Side-chain substitutions in a minibinder against a VRR-NUC domain protein

This site asks a binder to satisfy the backbone hydrogen bonds of an exposed strand while covering neighboring helices that mix hydrophobic and charged side chains. The target is a VRR-NUC domain-containing protein from a viral metagenome, and the binder has 64 residues. All structures and binding outcomes here are computed, not measured.

Target sequence: MIVKLKISEADWQQTVIELAKLSGWSVAHFRSVRVQRKDGSVYYQTPVQADGSGFVDLILAKEGHSVVFAELKVGRNKPSPEQKAWLELLASCPNSQVFLWYPEDFEDVKWILLGGQNNETGGINHGR

Starting binder: EEVEINASMHVIEVDRDKGVITLRFTISDENGEVEKEVTIPINERSSSFSAVLSLFLFSLLSLQ

In silico complex, binder last:
């Protein structure tokens, strides 16, 4: 018998949001909404206008820190082409930090959100 | 055969004065739900999502 742990993307998003808020970050969460087509099929979209398709799940901000953009995935799920395009564009911006986080990355998430405050030692450095 | 167990983790508290984080793990299947709270250090990499969850799963399996 093989036991498979299933962690939903929604639950992983909630975990990161909880950690961020308890660590003093302001968090904006861009939730997808379910849309049912006329033929009964379902798709999901993020209700962000203009170039909103594929925008990141979270924006995290804290005074004195670089802004963080994060896409959250679980299991073997990967970003869609639209999501990948946004991640790459944001990563090209000089004053942002861009992450793709899976539950296995929790220790890195912890260090990013809690470590390195006020240039203290011991935290994870991401170059700038 | 593969058996799926739902898991989630809530962050309950971040205590910078004590240097710890309190997590609540929930594991559920067709038979029920079990929760456990654990406290891990902020400044150590000795705790991981997988390691803590494995210990919790071990406790759950020993209880039936």
């Amino acid at each position: 018998m093989i036991v498979k742990l299933k962690i939903s993307e929604a639950d992983w998003q909630q975990t990161v949001i909880e950690l961020a808020k308890l660590s003093g970050w302001s968090v904006a969460h861009f939730r997808s909404v379910r849309v049912q087509r006329k033929d009964g099929s379902v798709y999901y979209q993020t209700p962000v206008q203009a170039d909103g398709s594929g925008f990141v799940d979270l924006i995290l901000a804290k005074e004195g820190h670089s802004v963080v953009f994060a896409e959250l995935k679980v299991g073997r799920n990967k970003p869609s082409p639209e999501q990948k395009a946004w991640l790459e564009l944001l990563a090209s911006c000089p004053n942002s930090q861009v992450f793709l986080w899976y539950p296995e990355d929790f220790e890195d998430v912890k260090w990013i959100l809690l470590g390195g405050q006020n240039n203290e030692t011991g935290g994870i450095n991401h170059g700038r | 055969e593969e058996v799926e167990i739902n898991a989630s983790m809530h962050v309950i508290e971040v205590d910078r004065d004590k240097g710890v984080i309190t997590l609540r793990f929930t594991i559920s299947d067709e038979n029920g739900e079990v929760e456990k709270e654990v406290t891990i250090p902020i400044n150590e990499r000795s705790s991981s999502f997988s390691a803590v969850l494995s210990l919790f799963l071990f406790s759950l399996l020993s209880l039936q």

Each variant is built on the incumbent, the best design so far, and compared with it. Target residues are labeled as such, and all others are the binder's.

The Glu1→Gln, Val3→Ile, Met9→Ala, His10→Arg variant shows better predicted binding and becomes the incumbent. Where His10 hydrogen-bonds to target Glu18, Arg10 forms a salt bridge and also reaches target Gln14. Ala9 gives up methionine's packing against target Thr15 and Phe106. The charge pair plausibly helps, though no substitution is isolated.

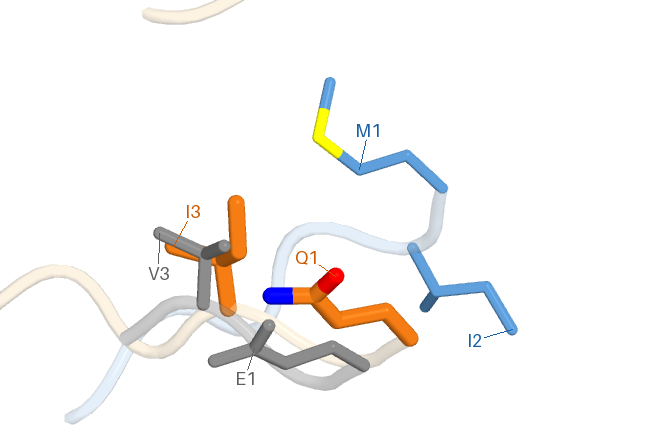
Val3→Ile and Glu1→Gln by target Met1 and Ile2, with old side chains gray, new ones orange and target residues blue. Each close-up shows one of several predicted models, with close polar atoms joined by dashes; the text goes by what most predictions agree on, which may be fewer bonds.

Modelled binding after Pro41→Ile, Glu44→Ile, Arg45→Leu and Ser50→Arg moves sharply downward. Position 41 loses its backbone hydrogen bond to target Lys110. Leu45 cannot replace arginine's salt bridge to target Asp108 and only grazes target Trp111. New packing between Ile44 and target Leu114 apparently fails to compensate.

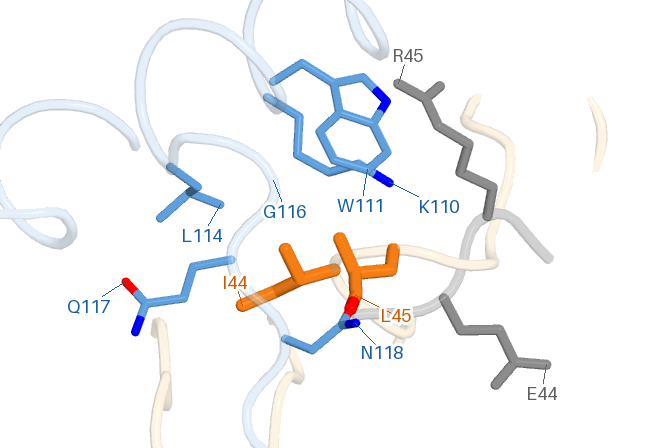
Arg45→Leu and Glu44→Ile near target Lys110, Trp111 and Leu114, with the old binder laid onto the new pose.

In the Ser8→Ala, Phe49→Tyr, Val52→Leu, Leu53→Tyr variant, predicted binding is about as strong as in the incumbent. Tyr49 adds a hydrogen bond to target Thr15 and contact with target Trp12. Tyr53 reaches target Leu5 while Leu57 leaves it. The added contacts bring no evident gain, so the incumbent stays.

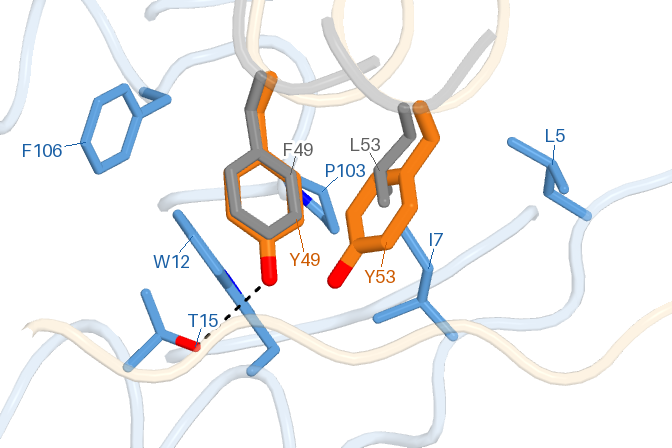
Phe49→Tyr and Leu53→Tyr among target Leu5, Ile7, Trp12, Thr15, Pro103 and Phe106.

With Glu4→Ile, Ala7→Gly and Ile12→Leu, the binder is expected to grip about the same. Ile4 gains contact with target Lys6, while Ile5 loses its packing. Gly7 still pairs with target Lys6, a backbone interaction that needs no side chain.

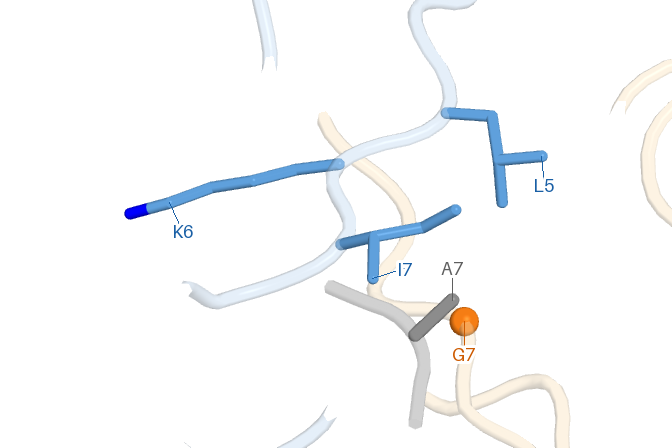
Ala7→Gly beside target Leu5, Lys6 and Ile7.

Carrying Ala9→Val and Ile12→Leu, the design is predicted to bind like the incumbent. Val9 keeps the backbone hydrogen bond to target Thr15 and adds packing there, without apparent benefit. Either side chain at position 12 only brushes target Leu22.

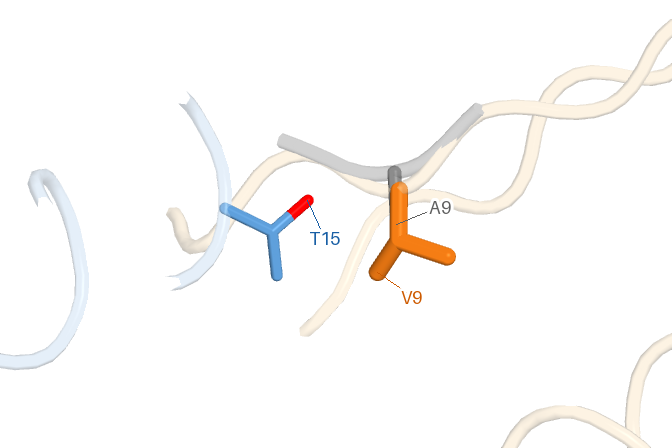
Ala9→Val beside target Thr15.

The Gln1→Arg, Ser47→Val, Leu53→Phe, Leu61→Lys variant shows essentially unchanged computed binding. Position 1 pairs with target Ile2 through its backbone, which may explain its tolerance. Position 53 switches from target Ile7 to target Leu5, and Ile40 and Phe49 shed some packing.

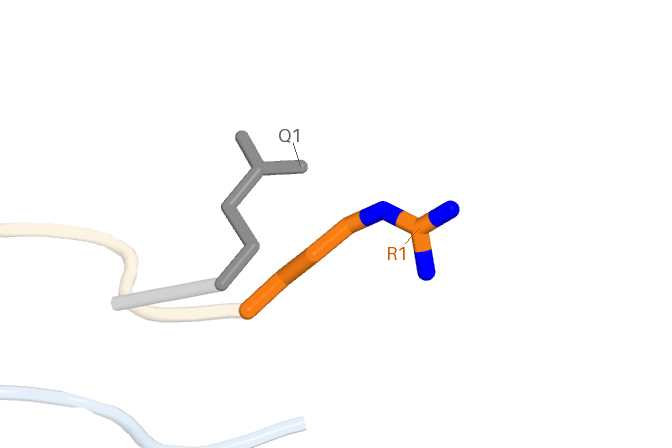
Gln1→Arg, with no target residue close enough to draw.

Per the model, binding after Gln1→Asn, Ile5→Phe, Ser47→Val and Leu57→Ala moves neither up nor down. Phe5 loses contact with target Leu5, and the short Ala57 scarcely reaches target Val3 and Leu5. Strand pairing survives, perhaps making the thinner packing tolerable.

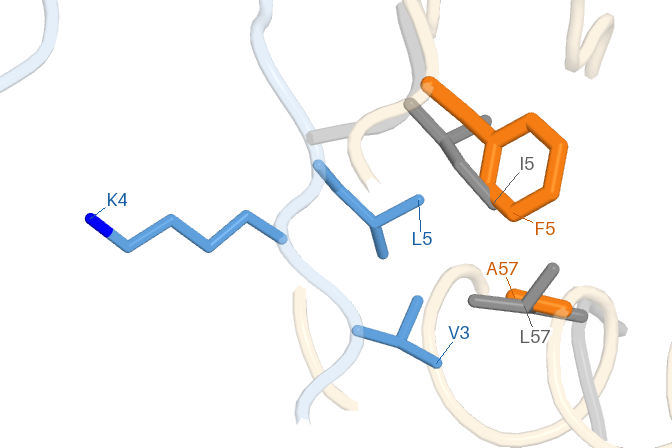
Ile5→Phe and Leu57→Ala near target Val3, Lys4 and Leu5.

In the Ile5→Val, Val52→Met variant, predicted binding is stronger, and both substitutions carry forward. Val5, also β-branched and suited to a strand, keeps isoleucine's contacts with target Val3 and Leu5. Position 52 has no persistent target contact before or after, and Arg45 loses its salt bridge. The contacts do not explain this gain.

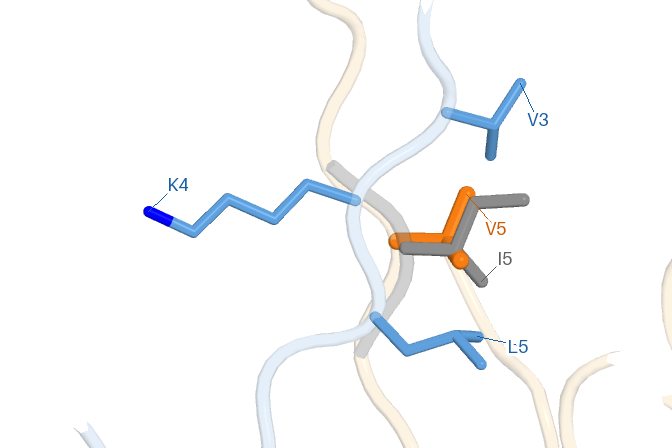
Ile5→Val beside target Val3, Lys4 and Leu5.

With Ile3→Val, Arg10→Asn, Ile12→Ala and Leu57→Ile, the modelled grip weakens. Neutral Asn10 hydrogen-bonds to target Glu18 but loses the salt bridge and the contact with target Gln14. The other substituted positions keep their contacts, making position 10 the leading suspect.

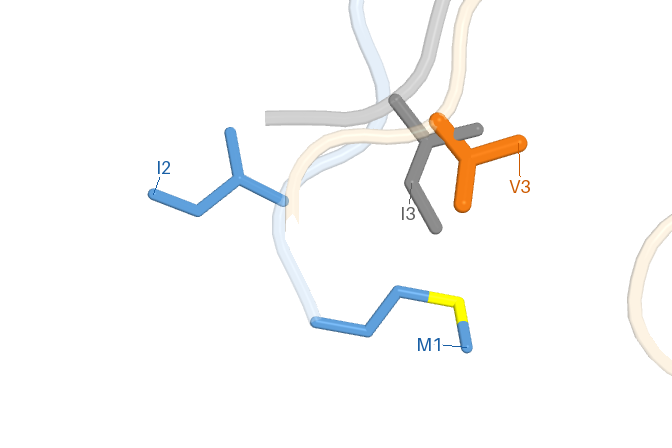
Ile3→Val beside target Met1 and Ile2.

Carrying Arg10→Gln and Ile42→Val, the design is predicted to bind worse than the incumbent. Val42 still rests against target Leu114, but Gln10 hardly meets target Glu18. Both amide replacements accompany a decline, suggesting that arginine's charge and reach matter.

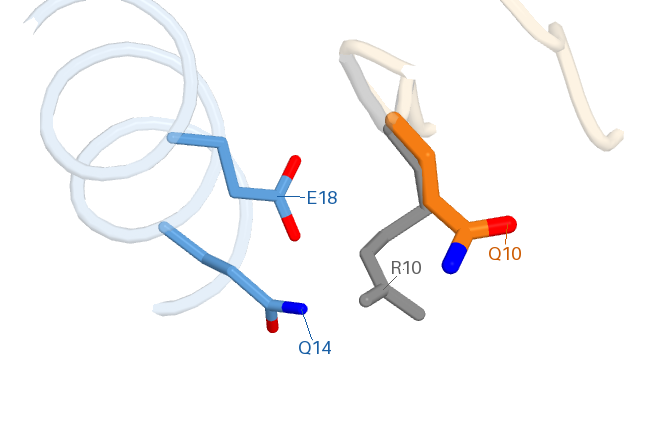
Arg10→Gln near target Gln14 and Glu18.

The Ile3→Val, Ala7→Gly variant shows about the same predicted binding. Val3 retains contact with target Met1, while Gly7 loses alanine's packing against target Leu5, and both stay paired with the target strand. This argues against Val3 causing the earlier decline.

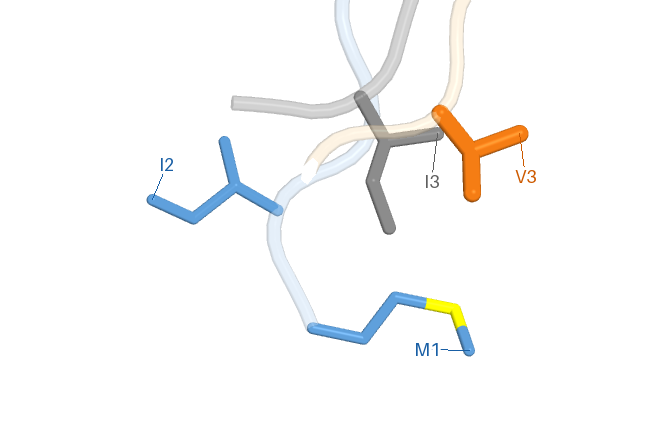
Ile3→Val next to target Met1 and Ile2.

Computed binding after Val11→Glu, Ile21→Thr, Ile27→Met and Leu53→Phe falls steeply. No reliable bound structure emerges, so the new contacts are unknown. In the incumbent, Val11 lies against target Thr15, Glu18, Leu19 and Leu22, and Ile21 against target Lys110 and Leu114. A carboxylate among leucines and beside another glutamate is probably costly, as may be the polar Thr21.

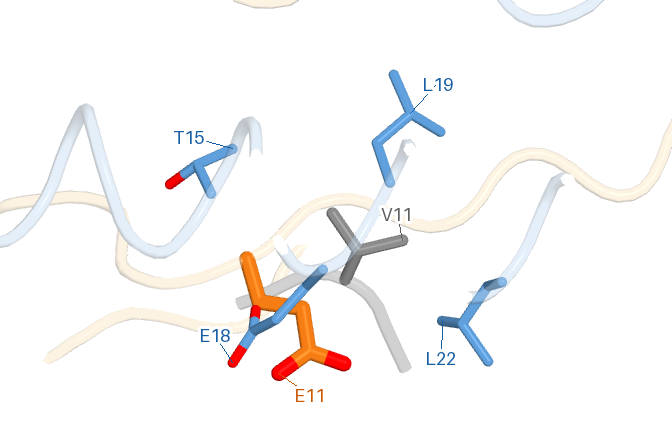
Val11→Glu near target Thr15, Glu18, Leu19 and Leu22, with the variant laid onto the earlier design's pose.

In the Val5→Leu, Ala7→Val, Val11→Thr, Phe49→Pro variant, predicted binding is far weaker. Pro49 loses the aromatic ring's packing against target Thr15, Pro103 and Phe106, and might disturb its own helix. Thr11 brings a hydroxyl near the target leucines, although it finds a backbone hydrogen bond. Either could contribute.

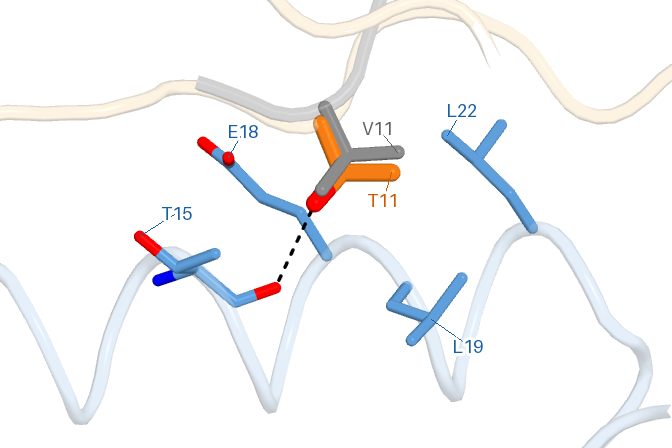
Val11→Thr among target Thr15, Glu18, Leu19 and Leu22.

With Ser8→Ala, Ser47→Pro and Ala51→Ser, the binder is predicted to grip better and becomes the incumbent. Ala8 touches target Asp11 as serine does, and neither Pro47 nor Ser51 makes lasting target contact. Elsewhere, Ile21 gains target Leu19. Proline may stiffen its loop, but the contacts leave the cause open.

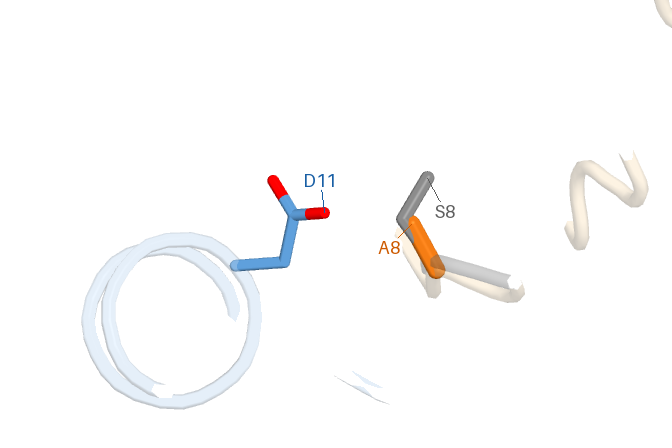
Ser8→Ala beside target Asp11.

Carrying Val14→Tyr, Ile21→Val and Leu53→Phe, the design binds worse in the model. Tyr14 extends to target Ser23 and Leu114, but the shorter Val21 loses target Lys110 and Leu114. Since Phe53 also appears in a neutral variant, lost reach at position 21 or bulk at 14 seems the likelier cause.

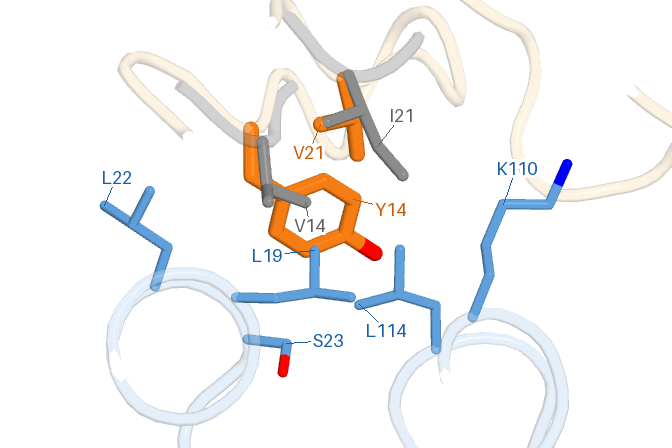
Val14→Tyr and Ile21→Val near target Leu19, Leu22, Ser23, Lys110 and Leu114.

The Ala9→Tyr, Val11→Ile variant shows much poorer predicted binding. Both larger side chains reach target Phe106, and Tyr9 also packs against target Trp12 and Thr15. However, Val5 loses target Val3 and Leu5, and Ile21 loses target Leu19. Extra bulk may wedge neighboring surfaces apart.

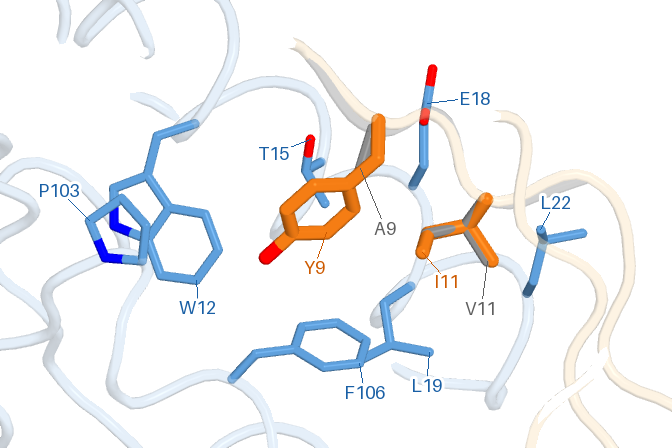
Val11→Ile and Ala9→Tyr among target Trp12, Thr15, Glu18, Leu19, Leu22 and Phe106.

Modelled binding after Ala7→Ser, Ile12→Lys and Ile21→Asn drops far below the incumbent's. The binder cannot be placed with confidence, leaving only the old contacts as a guide. Asn21 would put an amide where isoleucine meets target Leu19, Lys110 and Leu114, and Ser7 a hydroxyl by target Leu5. Burying these polar groups is a plausible penalty.

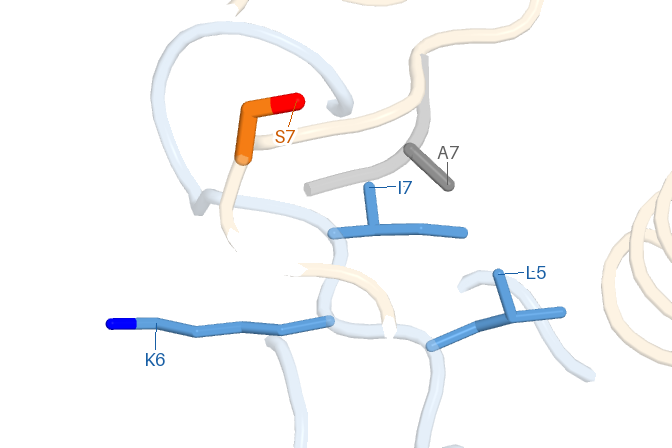
Ala7→Ser near target Leu5, Lys6 and Ile7, with the variant laid onto the earlier design's pose.

In the Val5→Trp, Ala8→Tyr, Ser46→Arg variant, computed binding is much weaker. Arg46 loses serine's hydrogen bonds to target Glu107 and Lys110. Trp5 keeps its strand pairing but loses target Leu5, and Ile21, Ile40 and Phe49 each give up packing. Lost hydrogen bonds and added bulk may both contribute.

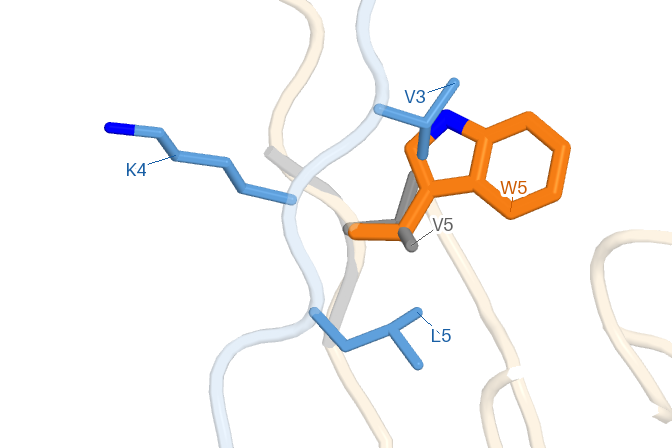
Val5→Trp beside target Val3, Lys4 and Leu5.

The best design overall carries Glu1→Gln, Val3→Ile, Ile5→Val, Ser8→Ala, Met9→Ala, His10→Arg, Ser47→Pro, Ala51→Ser and Val52→Met. It is predicted to bind far better than the start, with a confidently modelled interface.

Final binder: QEIEVNAAARVIEVDRDKGVITLRFTISDENGEVEKEVTIPINERSPSFSSMLSLFLFSLLSLQ

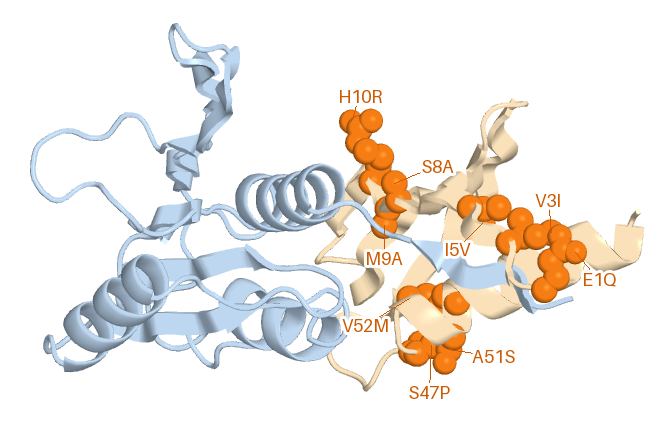
The final complex, with the target pale blue, the binder pale orange and side chains that differ from the start as orange spheres.

The predictions favor a binder whose positions 1, 3, 5 and 7 pair through the backbone with target Ile2, Lys4 and Lys6. Several side chains are tolerated along this stretch. Against the target helices, they favor a small residue at 9, arginine at 10 for target Glu18, and compact valine at 11 for target Leu19 and Leu22. They also favor isoleucine at 21 spanning target Leu19 and Leu114, serine at 46 for target Glu107 and Lys110, and an aromatic ring at 49 against target Phe106.

The changes to avoid are inferred from combined substitutions: neutral amides at 10, polar groups at 11 or 21, a shorter side chain at 21, proline at 49, and added bulk at 9 and 11 together. Large residues at 5, 8 and 46 together also fare poorly, as does the variant that puts aliphatic residues at 41, 44 and 45 and arginine at 50. Extra contacts alone do not reliably improve predicted binding, especially when existing packing is lost.